Engineer: The surface our antibody Fv covers is a helix and nearby loops on a DUF3906 domain-containing protein from Paenibacillus, where acidic side chains mix with aromatic and aliphatic ones.

The target sequence is MEMSSVYLYRLEAATASHTLDCVVVASSEEEAFAQAEVLMDKGMMGMEWNELSIVEKKRISKGAGYVFVKKLP

The starting heavy and light chains are VH: EVQLVQSGAEVKKPGSSVKVSCKASGGTFSRSNFNWVRQAPGQGLEWMGGIARAYGTANYAQKFQGRVTITADESTSTAYMELSSLRSEDTAVYFCARRESIRGKLLYIWGQGTMVTVSS VL: QSVLTQPPSASGTPGLRVTISCSGSSSNIGSNYVNWYQHLPGTAPKLLIHSSNKRPSGVPDRFSGSKSGTSASLAISGLQSEDEADYYCAAWDSSLNALVFGGGTKLTVL

Computed backbone of the complex, before any changes:
Amino acid sequence: MEMSSVYLYRLEAATASHTLDCVVVASSEEEAFAQAEVLMDKGMMGMEWNELSIVEKKRISKGAGYVFVKKLP
Amino acid sequence: EVQLVQSGAEVKKPGSSVKVSCKASGGTFSRSNFNWVRQAPGQGLEWMGGIARAYGTANYAQKFQGRVTITADESTSTAYMELSSLRSEDTAVYFCARRESIRGKLLYIWGQGTMVTVSS
Amino acid sequence: QSVLTQPPSASGTPGLRVTISCSGSSSNIGSNYVNWYQHLPGTAPKLLIHSSNKRPSGVPDRFSGSKSGTSASLAISGLQSEDEADYYCAAWDSSLNALVFGGGTKLTVL
Repeated sequence: MEMSSVYLYRLEAATASHTLDCVVVASSEEEAFAQAEVLMDKGMMGMEWNELSIVEKKRISKGAGYVFVKKLP
Repeated sequence: EVQLVQSGAEVKKPGSSVKVSCKASGGTFSRSNFNWVRQAPGQGLEWMGGIARAYGTANYAQKFQGRVTITADESTSTAYMELSSLRSEDTAVYFCARRESIRGKLLYIWGQGTMVTVSS
Repeated sequence: QSVLTQPPSASGTPGLRVTISCSGSSSNIGSNYVNWYQHLPGTAPKLLIHSSNKRPSGVPDRFSGSKSGTSASLAISGLQSEDEADYYCAAWDSSLNALVFGGGTKLTVL
């Protein structure tokens, strides 16, 4: 088995009515897209998303994570 | 680079069933969403149902509920649509269609179509 | 009985612009993306527009899509003879829990 670095990827997508953030653990961009698509299809219950983009990437280590800043209504 | 090849044309009697296959090559079968759409002579496109490979659950148009079964076999990279209790109005070209994602960019790929003729 | 309403036919002159309308409701076009398909009889349909206004790779930029409220439009500029085809709008309908199509528009290039 190869010892490759793993990353915490943040991906973005949208539906006609929502923006979506998806966070996955992957060792490559191809794997990150693949994992995120699976999660989104499950979580969206078949709703169509338009485009998926990797927007952030961090090496997995203690304390790694993302802060999502959301505007209050 | 992704292709969908459907099974050949079929002639069926009323009351029988038909099962159309759709074999995928290239891309990632396990991440694909498959839809079945038909077109009767002189008519428009009509969605019959689809299956999301991520959770293996089929969803059907109300008109076909109870008569259509959509499945997928990952080991052979093949999706199937079976329509039972055939009537003459089921005469149509049946298409499978796949949503492909390449690095987050979307492409929809269609099979060549399968003519199903239902005649008495 | 199509859920989305399109004109049954349209015509245009080579080099000019044509638009094809698609009318729906709040449960489909009003709350979901619109896709457009080009269909030449005897061939597979081809996706022209996804997500209401985005072109997939390989589709010429003379095709464009838009939506407003519960209606959508496909525009074809620089019209060419090979654009003669049937055109369908499609959208997910949240109340029917189904993909719905327009009745199709036969485009003639004169």

Analyst: Every structure and binding outcome here is a model's prediction, with no laboratory measurement behind it. Residues are numbered sequentially along each chain, without an antibody numbering scheme.

Engineer: What does light Tyr33Thr + light Ser51Gly do to the starting design?

Analyst: The pair is predicted to diminish binding, so the baseline stays. Light Tyr33, in CDR-L1, lies against target Thr15, Ala16 and Asn50, hydrogen bonding to Asn50 and the Thr15 backbone. Light Ser51, in CDR-L2, only grazes Asn50. The variant cannot be placed reliably on the target. Losing the ring is a plausible cause, but this round cannot separate the substitutions.

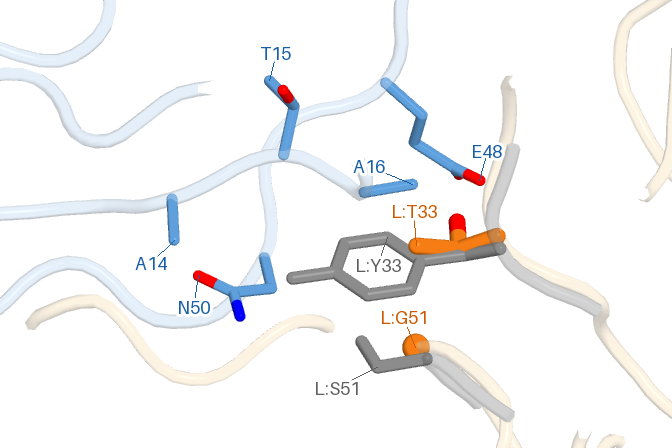
Light Tyr33Thr + light Ser51Gly near target Thr15, Ala16 and Asn50, with old side chains in gray, new ones in orange and target residues in blue. Dashes in these pictures mark polar contacts in a single prediction; a bond that most other predictions lack is treated as absent in the text.

Engineer: And heavy Ala52Ile + light Asn32Asp?

Analyst: Predicted binding is about the same, and neither is kept. Heavy position 52, in CDR-H2, makes no stable contact with either side chain. Light Asn32 brushes target Ala16, while aspartate puts a negative charge near target Glu48. Heavy Arg99 gains a salt bridge to that glutamate, which may offset the repulsion.

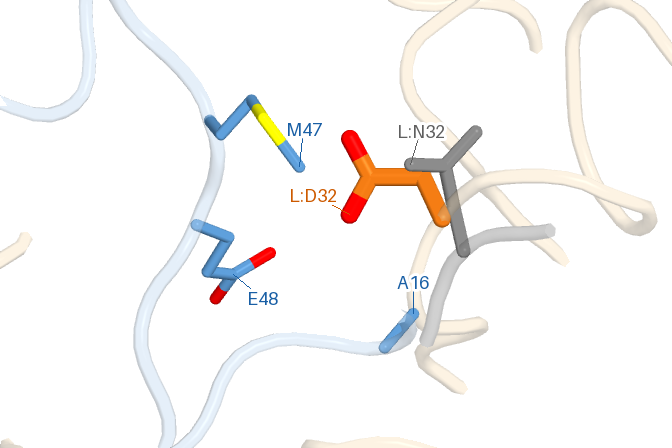
Light Asn32Asp beside target Ala16, Met47 and Glu48.

Engineer: What about heavy Ser101Met, in CDR-H3?

Analyst: This is predicted to boost binding, and it becomes the baseline. Serine hydrogen bonds to target Glu37, whereas methionine rests against Glu37, Trp49 and Glu51. Its flexible, nonpolar chain probably suits the tryptophan ring and the glutamates' carbon stems. The gain comes even though heavy Arg99 stops packing on Trp49 and heavy Tyr108 loses its hydrogen bond to target Glu48.

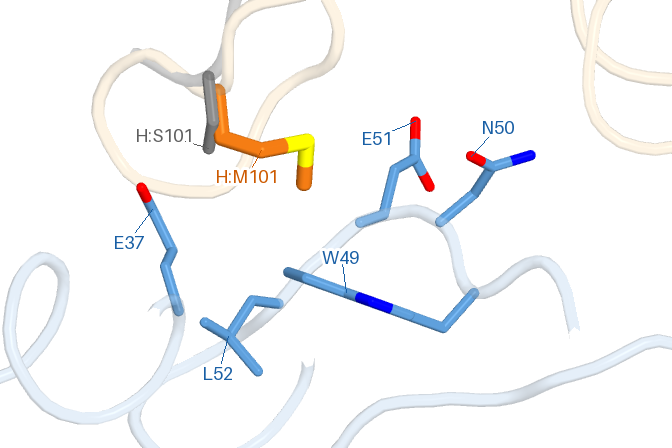
Heavy Ser101Met among target Glu37, Trp49 and Glu51.

Engineer: How does heavy Arg99Phe fare in the same loop?

Analyst: It is predicted to diminish binding sharply, so arginine stays. Arginine donates a hydrogen bond to the backbone of target Trp49, and with phenylalanine the model finds no dependable arrangement of the complex. The ring has neither a donor nor a positive charge, likely a poor trade on this acidic surface.

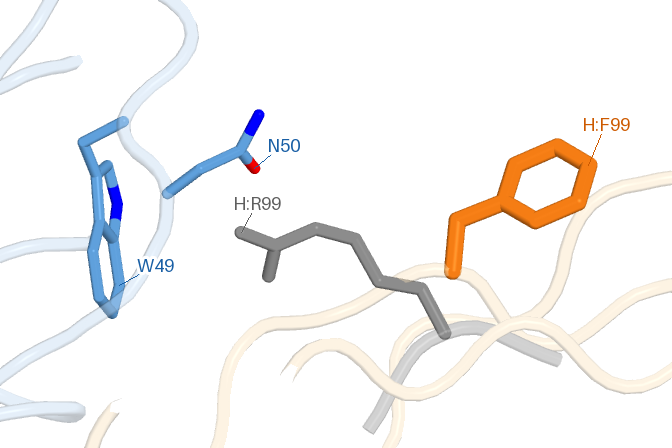
Heavy Arg99Phe near target Trp49 and Asn50, with the variant laid onto the earlier design's pose.

Engineer: What happens with light Tyr33His?

Analyst: Predicted binding falls steeply, and the baseline stands. Here tyrosine hydrogen bonds to the backbone of target Ala14 and Thr15, and packs against those residues, Ala16, Glu48 and Asn50. With histidine, the binder's placement becomes uncertain. A smaller ring without the hydroxyl probably cannot span the same patch.

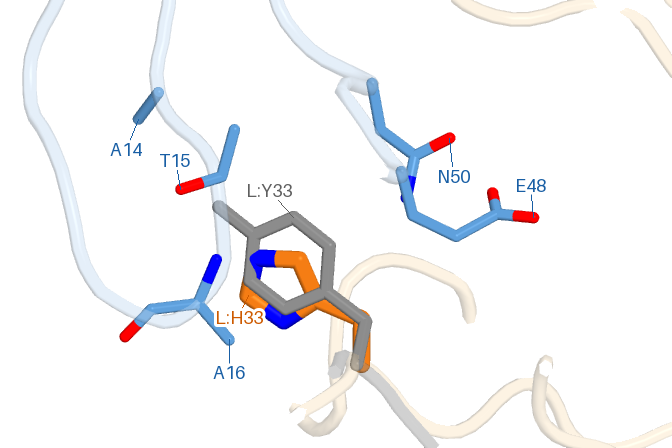
Light Tyr33His with target Ala14, Thr15, Ala16, Glu48 and Asn50.

Engineer: Take heavy Ala52Ile + heavy Leu106Lys.

Analyst: Together they are predicted to boost binding, and both enter the baseline. Where alanine makes no stable contact, isoleucine now packs on target Asp41 and Gly46. In CDR-H3, leucine only skims target Glu51. Lysine forms a salt bridge with Glu48, hydrogen bonds to the Trp49 backbone, lies along Asn50 and Glu51, and bonds to Glu51 through its own backbone. A long chain with a positive tip seems well matched to this acidic loop.

Meanwhile, heavy Arg99 trades its Trp49 bond for a salt bridge to target Asp41. Heavy Asn33 gains a hydrogen bond to Asp41, and light His50 gains one to Glu51. Neither substitution appears alone, so they share the credit.

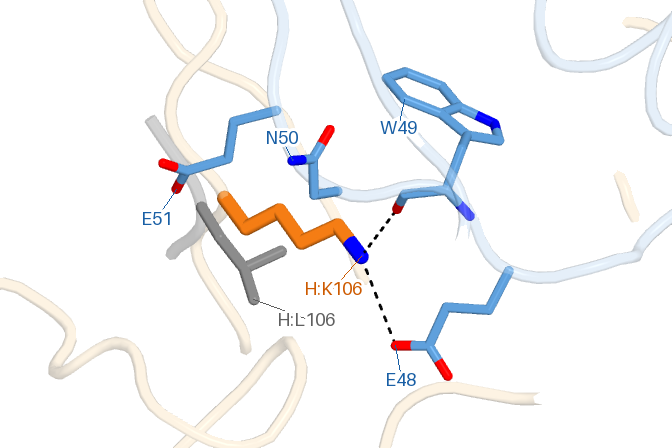
Heavy Leu106Lys alongside target Glu48, Trp49, Asn50 and Glu51.

Engineer: What does heavy Ser32Gly do in CDR-H1?

Analyst: The model predicts a boost in binding, so glycine is carried forward. Serine has no lasting contact, but the glycine backbone hydrogen bonds to target Glu37. Dropping the side chain may let the loop turn or settle closer to the helix. Heavy Asn33 loses its bond to target Asp41 along the way.

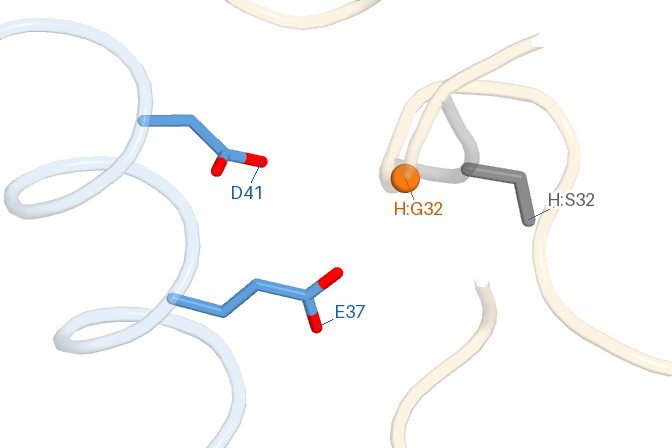
Heavy Ser32Gly near target Glu37 and Asp41.

Engineer: And next door, heavy Asn33His?

Analyst: It leaves predicted binding essentially unchanged and is not adopted. Histidine hydrogen bonds to target Asp41, which asparagine no longer does, but heavy Ile52 loses the packing it now has on target Met45. The two effects may cancel.

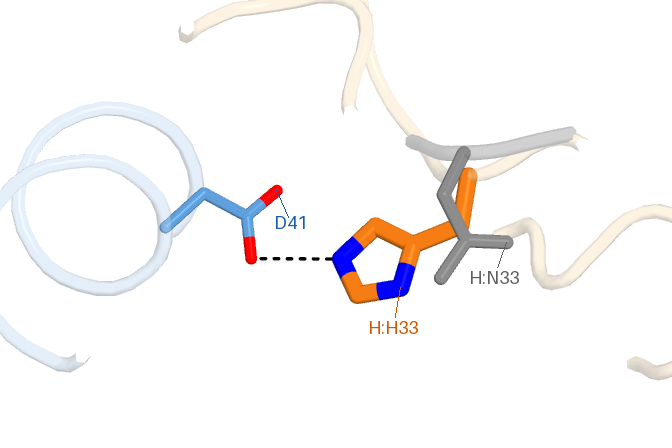
Heavy Asn33His beside target Asp41.

Engineer: How about heavy Asn33His + light Asn32Met?

Analyst: No real change in binding is predicted, so the baseline holds. Histidine again bonds to target Asp41, and heavy Ile52 again leaves Met45. Light Asn32 lightly touches target Ala16, Gly46, Met47 and Glu48, while methionine just brushes Ala16. This position seems peripheral to the interface.

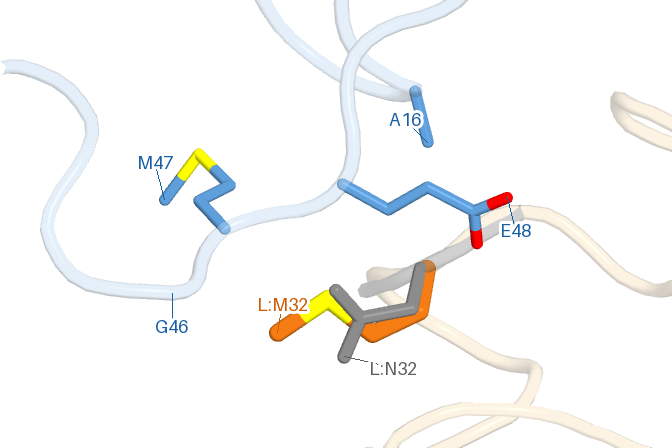
Light Asn32Met near target Ala16, Gly46, Met47 and Glu48.

Engineer: And heavy Asn33His + heavy Glu100Tyr?

Analyst: Binding is predicted to stay level, and the pair is set aside. Position 100, in CDR-H3, has no stable target contact as glutamate or tyrosine. The histidine bond to target Asp41 returns, this time with no loss at Met45, so that trade cannot fully explain why the bond brings no benefit.

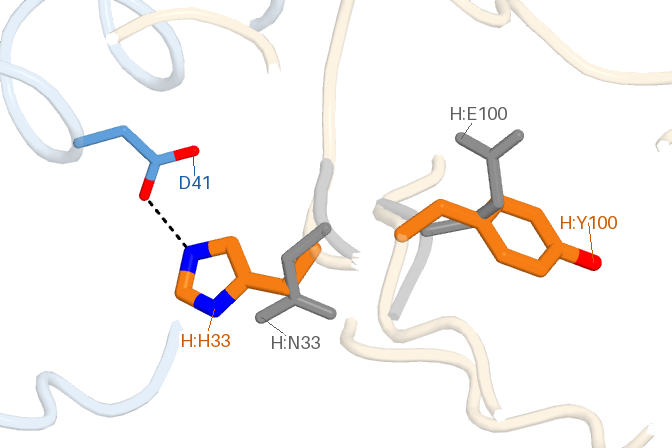
Heavy Asn33His + heavy Glu100Tyr, with target Asp41.

Engineer: What comes of light Ser52Asn, in CDR-L2?

Analyst: The predicted effect on binding is negligible, so serine remains. Neither small polar residue engages the target. Light Asn35 picks up a hydrogen bond to target Glu48, without an evident payoff.

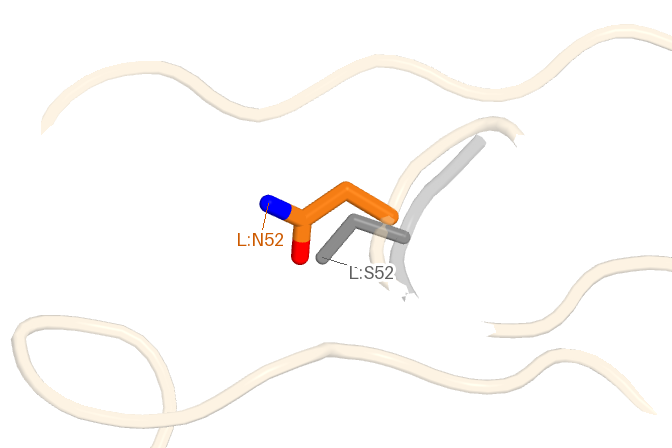
Light Ser52Asn, with no target residue close enough to draw.

Engineer: And light Leu99Gln, in CDR-L3?

Analyst: Predicted binding holds steady, as does the baseline. Neither leucine nor glutamine makes a lasting target contact, which probably explains why the change in polarity matters so little.

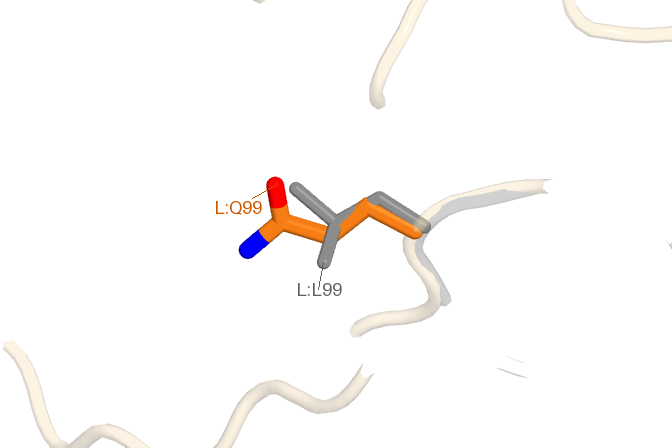
Light Leu99Gln, with no target residue within drawing range.

Engineer: What does heavy Gly32Gln do?

Analyst: That substitution is predicted to diminish binding greatly, and glycine is retained. The backbone bond to target Glu37 disappears, and glutamine finds no stable contact to replace it. Heavy Arg31 also stops packing on Glu37, and heavy Ile52 comes off target Met45. Since glycine outperforms both serine and glutamine, the loop probably needs its small size or backbone freedom.

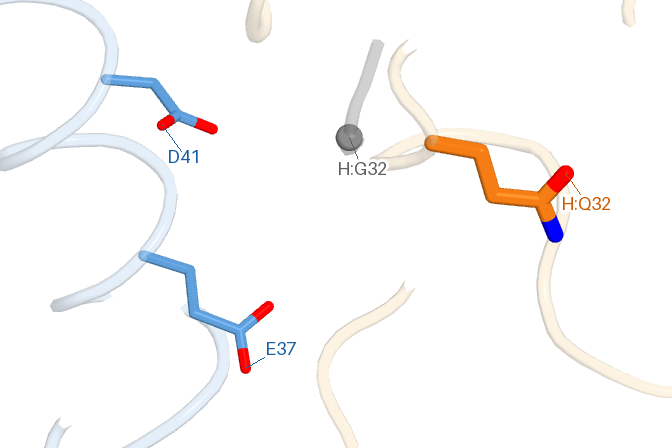
Heavy Gly32Gln near target Glu37 and Asp41.

Engineer: What about heavy Arg31Trp, also in CDR-H1?

Analyst: A large drop in binding is predicted, so the baseline is unchanged. Arginine lies across target Ala34, Glu37 and Val38 and forms a salt bridge with Glu37. Tryptophan holds none of these contacts. Heavy Gly32 loses its Glu37 bond too, and heavy Ile52 leaves target Asp41. New contacts from heavy Tyr55 to target Lys42 and light Asn35 to target Glu48 do not compensate. The helix seems to favor a flexible, charged chain over a rigid ring here.

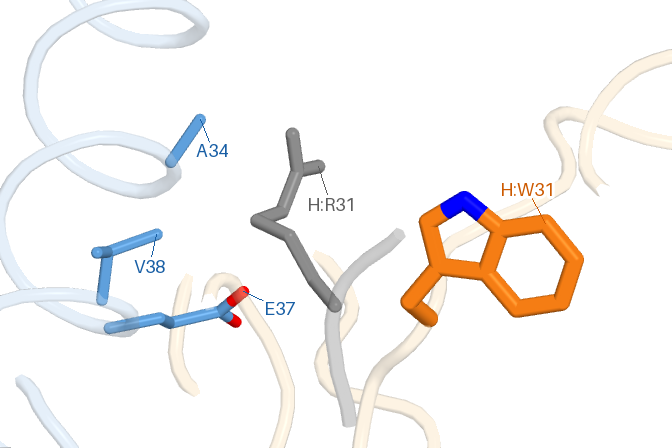
Heavy Arg31Trp with target Ala34, Glu37 and Val38.

Engineer: How does light Tyr33His fare on the current baseline?

Analyst: It is again predicted to diminish binding, though less severely, and tyrosine stays. Tyrosine now covers target Ala14 through Ala16 and Glu48 through Asn50. Histidine packs only on Thr15 and Ala16, without the hydrogen bonds to the Ala14 and Thr15 backbone, and heavy Ile52 loses target Met45. This supports the idea that tyrosine's reach links the two target segments.

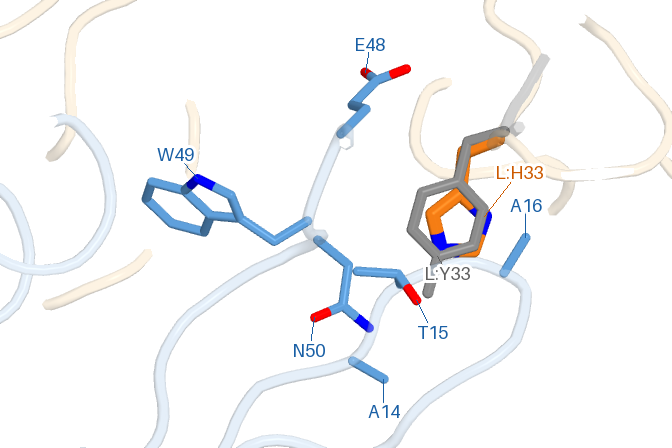
Light Tyr33His with target Ala14, Thr15, Ala16, Glu48, Trp49 and Asn50.

Engineer: And heavy Gly104Tyr + light Ser51Arg?

Analyst: They are predicted to diminish binding substantially, and neither is kept. Heavy Gly104, in CDR-H3, makes a backbone-to-backbone hydrogen bond with target Leu52, while light Ser51 only grazes target Asn50. The variant yields no trustworthy pose. Tyrosine could crowd that close backbone pairing, but the bulky arginine may also be responsible.

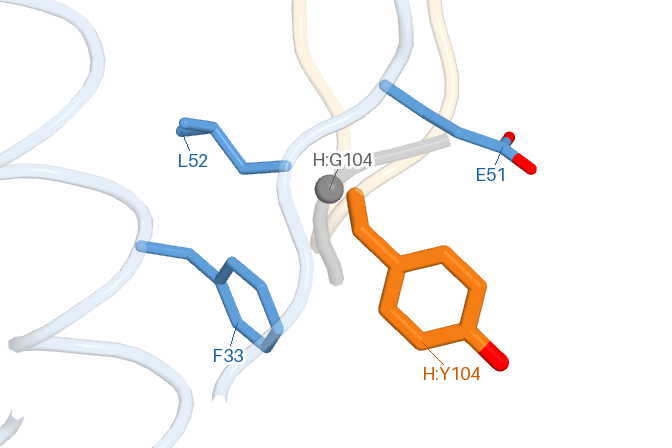
Heavy Gly104Tyr near target Phe33, Glu51 and Leu52.

Engineer: Which design comes out best overall?

Analyst: The one with heavy Ser32Gly + heavy Ala52Ile + heavy Ser101Met + heavy Leu106Lys and the original light chain. It is predicted to bind far better than the start, with moderate confidence in the modelled interface.

Its sequences are VH: EVQLVQSGAEVKKPGSSVKVSCKASGGTFSRGNFNWVRQAPGQGLEWMGGIIRAYGTANYAQKFQGRVTITADESTSTAYMELSSLRSEDTAVYFCARREMIRGKKLYIWGQGTMVTVSS VL: QSVLTQPPSASGTPGLRVTISCSGSSSNIGSNYVNWYQHLPGTAPKLLIHSSNKRPSGVPDRFSGSKSGTSASLAISGLQSEDEADYYCAAWDSSLNALVFGGGTKLTVL

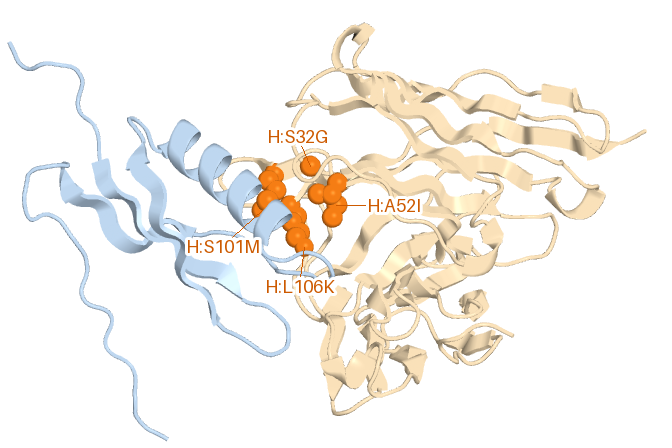
The whole final complex, with the target in pale blue, the binder in pale orange and side chains that differ from the start as orange spheres.

Engineer: So what does this target want from a binder?

Analyst: The predictions favor long, positive side chains facing its acidic residues. Heavy Arg31 pairs with target Glu37, heavy Arg99 with Glu37 and Asp41, and heavy Lys106 with Glu48. Heavy Arg103 and Lys105 pair with target Glu29 and Glu51, though no round varies them.

Between the charges, they favor nonpolar packing, with heavy Met101 on target Trp49 and heavy Ile52 on target Met45, although isoleucine and Lys106 earn their place only as a pair. Light position 33 does best as tyrosine, spanning the Thr15 and Asn50 regions. Glycine suits the close backbone contact at heavy 32, and possibly at heavy 104.

They argue against aromatic replacements for heavy Arg31 or Arg99, adding bulk at heavy 32 and shortening light Tyr33. Changes away from the contact surface, or an extra hydrogen bond from heavy 33, offer little predicted gain.